The target is peptide methionine sulfoxide reductase MsrA.

Target sequence: MPEEIATLAGGCFWCTEAAFKLLRGVLEVVPGYAGGHVPHPTYEEVCTGTTGHREAVQVRFDPGVLPYADLLRYFFAVHDPTSEDRQGPDVGPQYSPAIFYHSEEQKRVAEAVMRELAPLYPKPIATKLLPFTTFYPAEAYHRDYFARHPEAPYCRFVIAPKLEKARKAFKSLLRP

Starting binder sequence: GMTVEEKVEEAGDLLMAAIARRESLSPVERILRSLRPEVAGDPDLKRELSFLLGLSRMTREEWRRLGIDPDADQ

The two are predicted to dock like this:
């Protein structure tokens, strides 16, 4: 009944924002920065790779429609969780995978999902499981990038194919 | 004239065509580098250009992991 918050880093937030907006039960997705030591960072500062921040999304969702475990299974499917300090062509520690848990229950569920999924990968899962502290929303011009720039190369070559795979693999979790 | 955004989109198309045809990527890499000063004031276009340069330096196996089939166009 009450809404729940998840904070997830799975590479470029243009990509993760677009992917999570497809899920039934997701009410809002906000791209931003999490886990670093610089308060109120700019995009340019995060791009230096020196702030400790990861590009992340904060997802507000209805756990009665979308259990946190299913949100996490989807999260692991839409990026490479074995990649550290990069995600595909995006190089830097800001693209490293992480789950920022908001409660002990979220931590317990994340640990269980990671154990469940680990045998599916040829390398160990690199995703860090970290306590949530602060999330800084990204600048407004980053929001809804895929929706605003569908013809941009990143959207055509990376995001759109990923969304098509998600639509095929997770039909029961997605909006009609 | 073409906008800077349109130039970046065209360079992306040229890159994908060269990949599919197994051609040298050097001419497209030169085009991408020449666009650096033109995108300097636009963070999103800077990121698009950085992405294309990164893509041009990946292996065929890495392209496949992204879902880009480098052998799709004959």
């Amino acid at each position: 009944m009450p809404e729940e918050i998840a904070t997830l880093a799975g590479g470029c937030f243009w990509c993760t924002e677009a992917a999570f907006k497809l899920l039934r039960g997701v009410l809002e997705v906000v791209p931003g920065y999490a886990g670093g030591h610089v308060p109120h960072p700019t995009y340019e500062e995060v791009c230096t790779g020196t702030t400790g921040h990861r590009e992340a999304v904060q997802v507000r969702f209805d756990p009665g429609v979308l259990p946190y475990a299913d949100l996490l299974r989807y999260f692991f499917a839409v990026h490479d969780p074995t990649s550290e300090d990069r995600q595909g062509p995006d190089v830097g520690p800001q693209y490293s995978p992480a789950i920022f848990y908001h409660s002990e229950e979220q931590k317990r569920v994340a640990e269980a999902v990671m154990r469940e999924l680990a045998p599916l990968y040829p390398k160990p899962i690199a995703t860090k499981l970290l306590p949530f502290t602060t999330f800084y929303p990204a600048e407004a011009y980053h929001r809804d990038y895929f929706a605003r720039h569908p013809e941009a190369p990143y959207c055509r070559f990376v995001i759109a194919p990923k969304l098509e795979k998600a639509r095929k693999a997770f039909k029961s979790l997605l909006r009609p | 004239g073409m906008t800077v955004e349109e130039k970046v989109e065209e360079a992306g198309d040229l890159l994908m065509a060269a990949i599919a045809r197994r051609e040298s990527l050097s001419p497209v890499e030169r085009i991408l580098r020449s666009l650096r000063p033109e995108v300097a004031g636009d963070p999103d276009l800077k990121r698009e250009l950085s992405f294309l340069l990164g893509l041009s330096r990946m292996t065929r196996e890495e392209w496949r992991r992204l879902g880009i089939d480098p052998d799709a166009d004959q």

All structures are computed models of the binder with its target, and all binding outcomes are predicted from them rather than measured.

## Variant 1: E9F

The binder mutation E9F is predicted to strengthen binding. In helix 1, E9 only grazes target E151, P153 and R156, whereas F9 rests against E151, A152 and P153. The gain may come from covering this patch, from removing a negative charge near target E151, or both. E9F becomes the baseline.

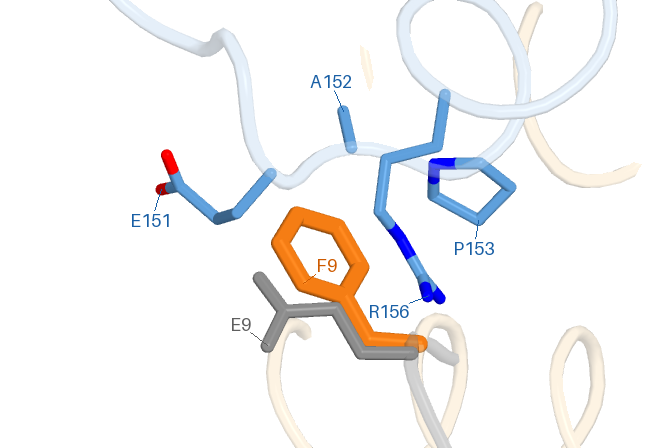
E9F beside target E151, A152, P153 and R156, with the old side chain in gray, the new one in orange and target residues in blue. In every panel, a dashed line is a polar contact in that particular model; some don't hold up in repeat predictions, and the text doesn't count them.

## Variant 2: L55Q

Predicted affinity decreases with L55Q. Both side chains at this helix 3 position make only marginal contact with target P89, but binder L66 loses its contact with that proline. A polar glutamine may support the surrounding hydrophobic packing less well than leucine. The baseline keeps L55.

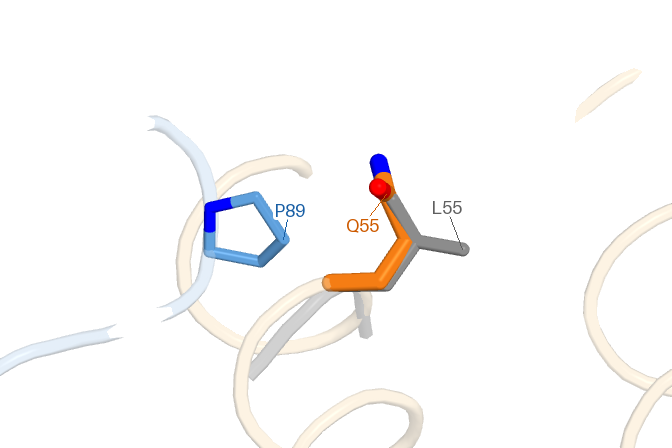
L55Q near target P89.

## Variant 3: L55I+M58S

L55I+M58S is predicted to bind much worse. In the baseline, binder L55 skims target P89, and M58, in a binder loop, lies against target G88 and P89. The variant cannot be placed reliably, so its contacts are unknown. Serine may be too short to cover this target loop, and β-branched isoleucine may suit the helix less well. Neither mutation is kept.

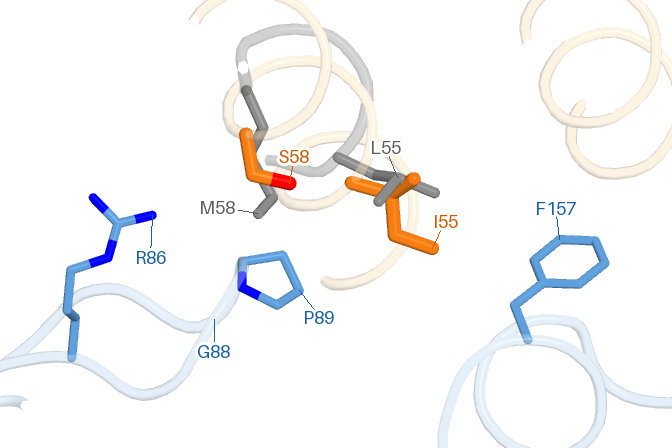
L55I+M58S superimposed on the baseline pose, with target R86, G88, P89 and F157.

## Variant 4: E48R+F51M

E48R+F51M is predicted to weaken binding greatly. Binder E48 hydrogen-bonds to target Y145 and the backbone of Y154, while binder F51 sits among target P89, P153, Y154, F157 and V158. No dependable complex emerges for the variant. Arginine cannot replace glutamate as a hydrogen-bond acceptor, a plausible cause, although losing the aromatic ring may also matter. The baseline stands.

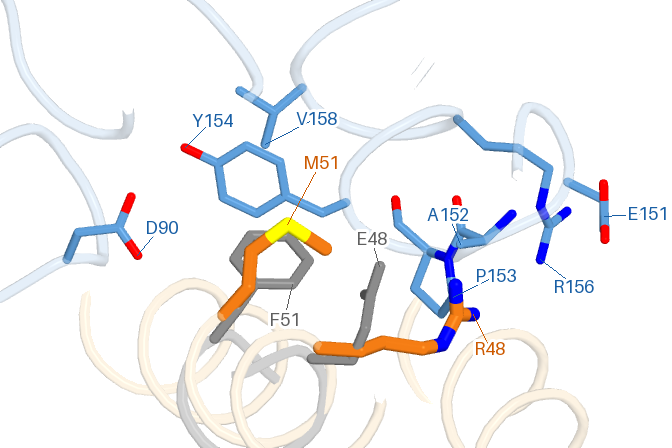
E48R+F51M overlaid on the baseline pose, with target D90, E151, A152, P153, Y154, R156 and V158.

## Variant 5: R47M+L52K

With R47M+L52K, predicted affinity decreases sharply. Binder R47 contacts target C12 and W14, hydrogen-bonds to Y43 and forms a salt bridge with target E55. Binder L52 covers target P153 and F157. The variant's placement is uncertain, but methionine cannot supply those polar interactions and lysine brings charge to a nonpolar patch. Either could explain the loss, and both are discarded.

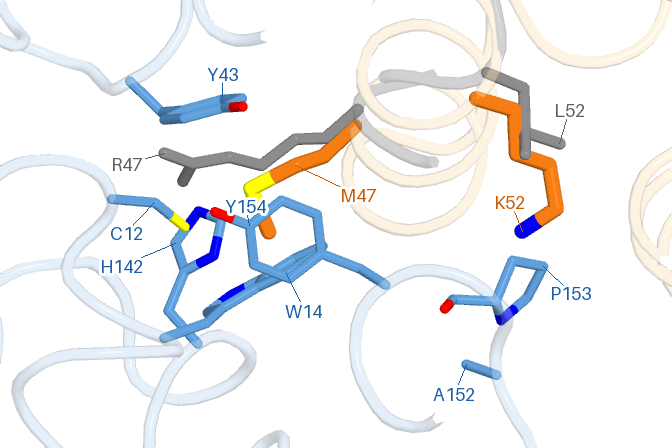
R47M+L52K mapped onto the baseline pose, with target C12, W14, Y43, H142, A152, P153 and Y154.

## Variant 6: L55S

L55S is predicted to bind far worse than the baseline. Serine, like leucine, hardly reaches target P89, and binder L66 again loses its contact there. Together with L55Q, this suggests that a polar residue at position 55 unsettles neighboring packing. L55 stays.

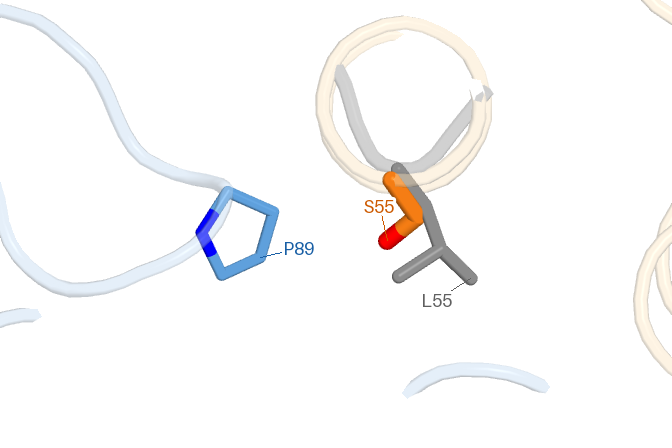
L55S beside target P89.

## Variant 7: F9I+L55M

F9I+L55M leaves predicted affinity essentially unchanged. Binder I9 gives up the close fit of F9 and only brushes target E151, P153 and R156. Meanwhile, binder M55 reaches target F157, and binder R47 and L66 gain contacts with target Y95 and G88, respectively. These changes may offset one another. The pair is not adopted.

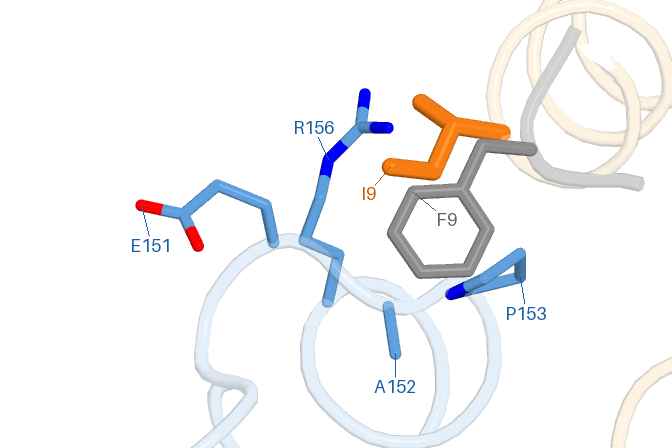
F9I with target E151, A152, P153 and R156.

## Variant 8: E48V

E48V is predicted to weaken binding severely. Besides its hydrogen bonds, binder E48 lies against target W14, A152 and Y154, while the valine variant has no well-defined binding mode. This single mutation shows that the position matters, probably because valine lacks both the reach and the carboxylate needed to bond with target Y145 and the Y154 backbone. E48 is retained.

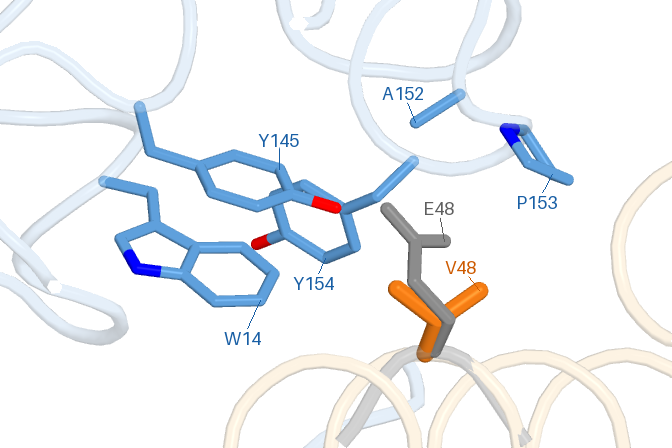
E48V superimposed on the baseline pose, with target W14, Y145, A152, P153 and Y154.

## Variant 9: R47K+F51A

Predicted affinity increases with R47K+F51A. Binder K47 stays against target C12 and W14 but exchanges Y43 and E55 for a salt bridge with target D90, a hydrogen bond to Y95 and contact with Y154. Binder A51 keeps only target P89 and Y154 from the phenylalanine's partners, and binder L55 settles onto P89. A smaller residue at 51 may let lysine seat differently, although neither mutation is tested alone. Both enter the baseline.

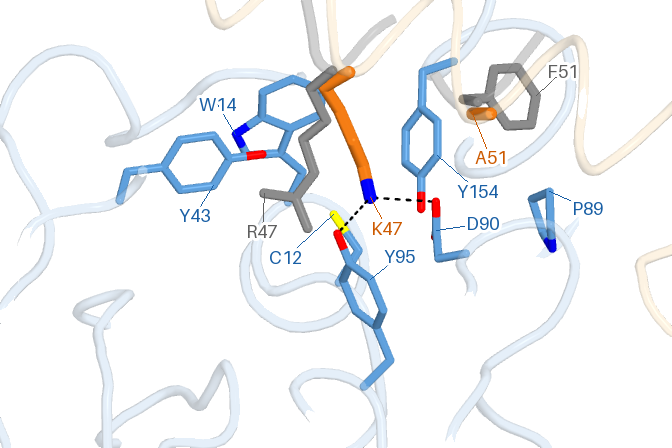
R47K+F51A among target C12, W14, Y43, P89, D90, Y95 and Y154.

## Variant 10: M16L

The M16L variant is predicted to bind much worse. Both side chains touch target F157 from helix 1. Elsewhere, binder K47 leaves target Y154 and gains target Y43 and E55, while binder L55 gains target F157. These shifts do not readily explain so large a loss. The baseline keeps M16.

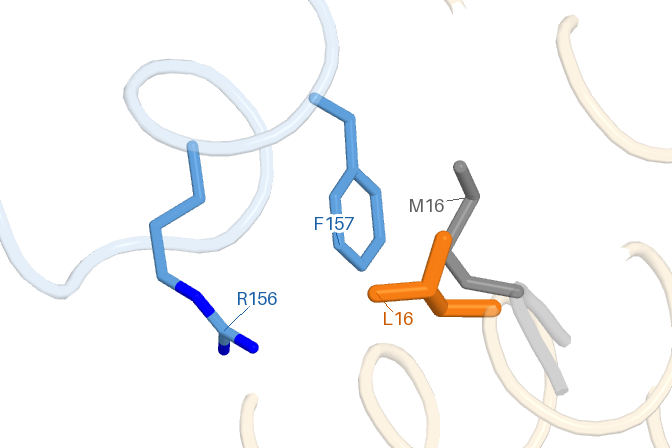
M16L next to target R156 and F157.

## Variant 11: F9L+L52D

A large decrease in predicted affinity follows F9L+L52D. Binder F9 and L52 both meet target P153 in the baseline, and L52 also meets target F157. The variant yields no trustworthy arrangement. As with L52K, a charge facing this nonpolar surface is a likely liability, but each is tested alongside another mutation. The baseline is unchanged.

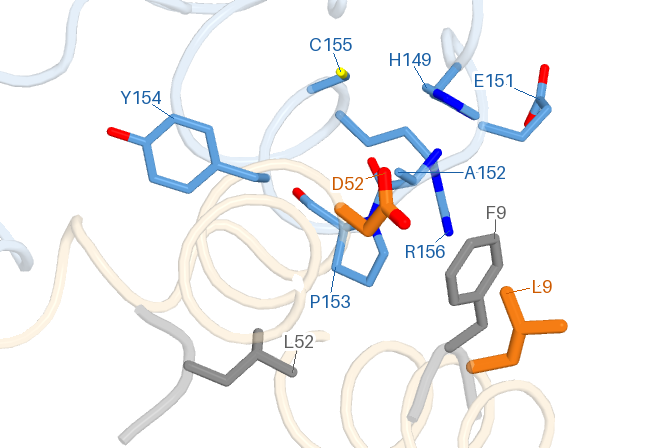
F9L+L52D overlaid on the baseline pose, with target H149 and E151 through R156.

## Variant 12: F9I+L53R

F9I+L53R is predicted to bind better. Binder I9 keeps target P153 but loses E151 and A152, and binder L52 loses target F157. Neither leucine nor arginine at binder position 53 touches the target consistently. The contacts do not explain the gain, and neither mutation can be credited separately. Both are carried forward.

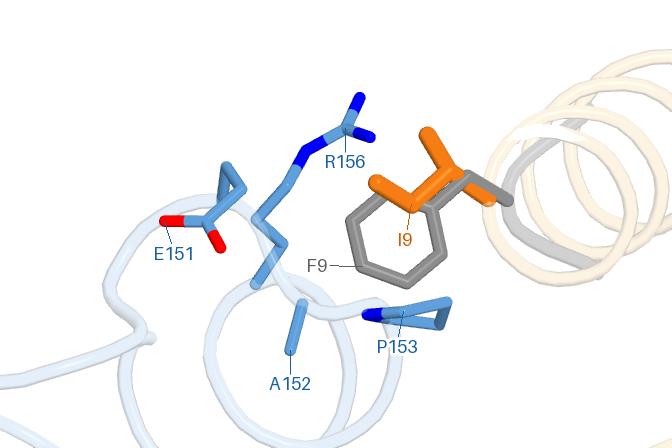
F9I near target E151, A152, P153 and R156.

## Variant 13: M16V+G67P

M16V+G67P is predicted to weaken binding substantially. Binder M16 leans on target F157, and G67, in a binder loop, lies just within reach of target P161. The variant's contacts cannot be assigned with confidence. Valine may fall short of F157, and proline may restrict a loop shape that glycine permits. Neither is kept.

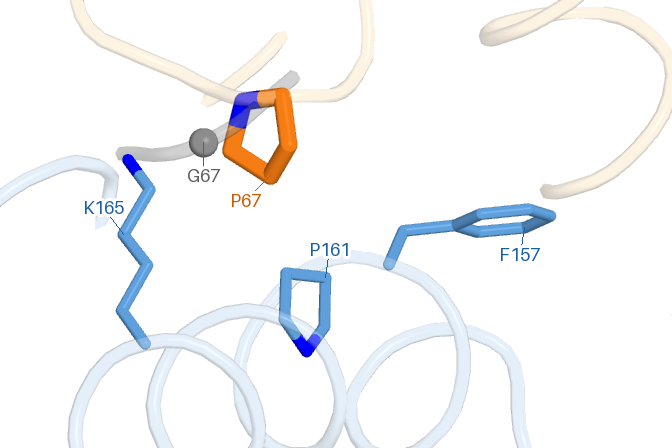
G67P with target F157, P161 and K165.

## Variant 14: V8M+L52F

Predicted affinity decreases steeply with V8M+L52F. Binder M8 meets target P153 more closely than valine does, and F52 preserves leucine's contact with it. However, binder K47 trades target D90 and Y154 for Y43 and E55, and binder E48 trades target A152 for W14. Extra bulk around P153 may push helix 3 out of its favored position. The baseline stands.

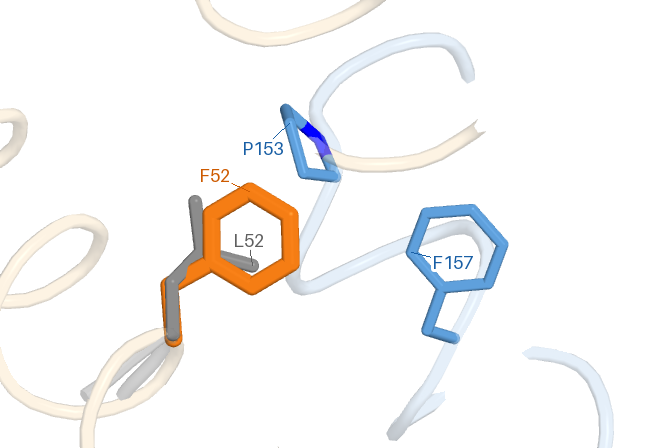
L52F beside target P153 and F157.

## Variant 15: D44L

D44L is predicted to strengthen binding. In helix 3, D44 lies against target W14 and Y145, and L44 keeps both while adding target Y141. Leucine probably suits these aromatic rings better than a carboxylate, which is costly to remove from water. D44L joins the baseline.

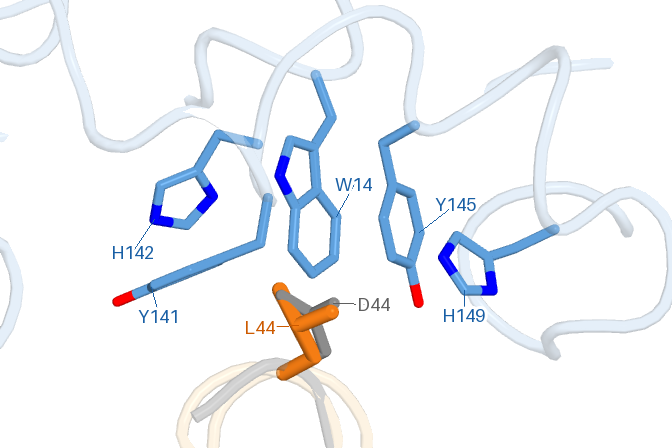
D44L among target W14, Y141, H142, Y145 and H149.

## Final design

The best design carries E9I+D44L+R47K+F51A+L53R. It is predicted to bind far better than the starting binder, and its interface is modeled with confidence.

Final binder sequence: GMTVEEKVIEAGDLLMAAIARRESLSPVERILRSLRPEVAGDPLLKKELSALRGLSRMTREEWRRLGIDPDADQ

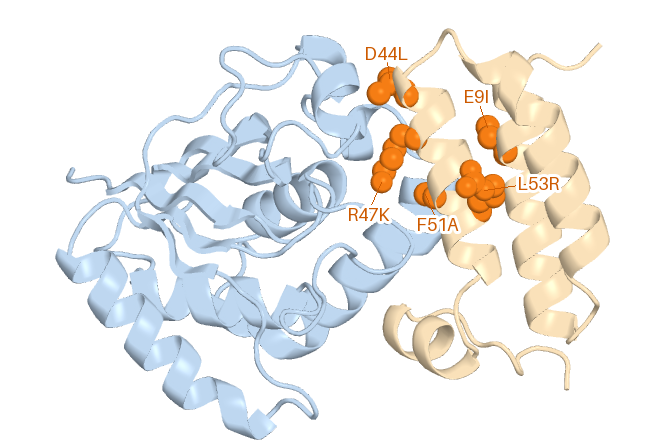
The final complex, with the target in pale blue, the binder in pale orange and side chains that differ from the start as orange spheres.

## What the predictions favor

Binder helix 3 carries most of the interface. The predictions favor leucine at 44 against target W14, Y141 and Y145, and glutamate at 48 to accept hydrogen bonds from target Y145 and the Y154 backbone. They also favor lysine at 47, reaching target D90 and Y95, in combination with a small alanine at 51.

Around this center, the favored contacts are mostly nonpolar: binder I9 and L52 on target P153, binder L55 and M58 on target P89, and binder M16 on target F157. Binder D13 adds a salt bridge to target R156, although its contribution is untested.

The predictions argue against valine at 48, polar residues at 55 and even a conservative leucine at 16. With less certainty, because the evidence comes from paired mutations, they also disfavor charge at 52, added bulk at 8 and 52, a short side chain at 58 and loss of the positive charge at 47.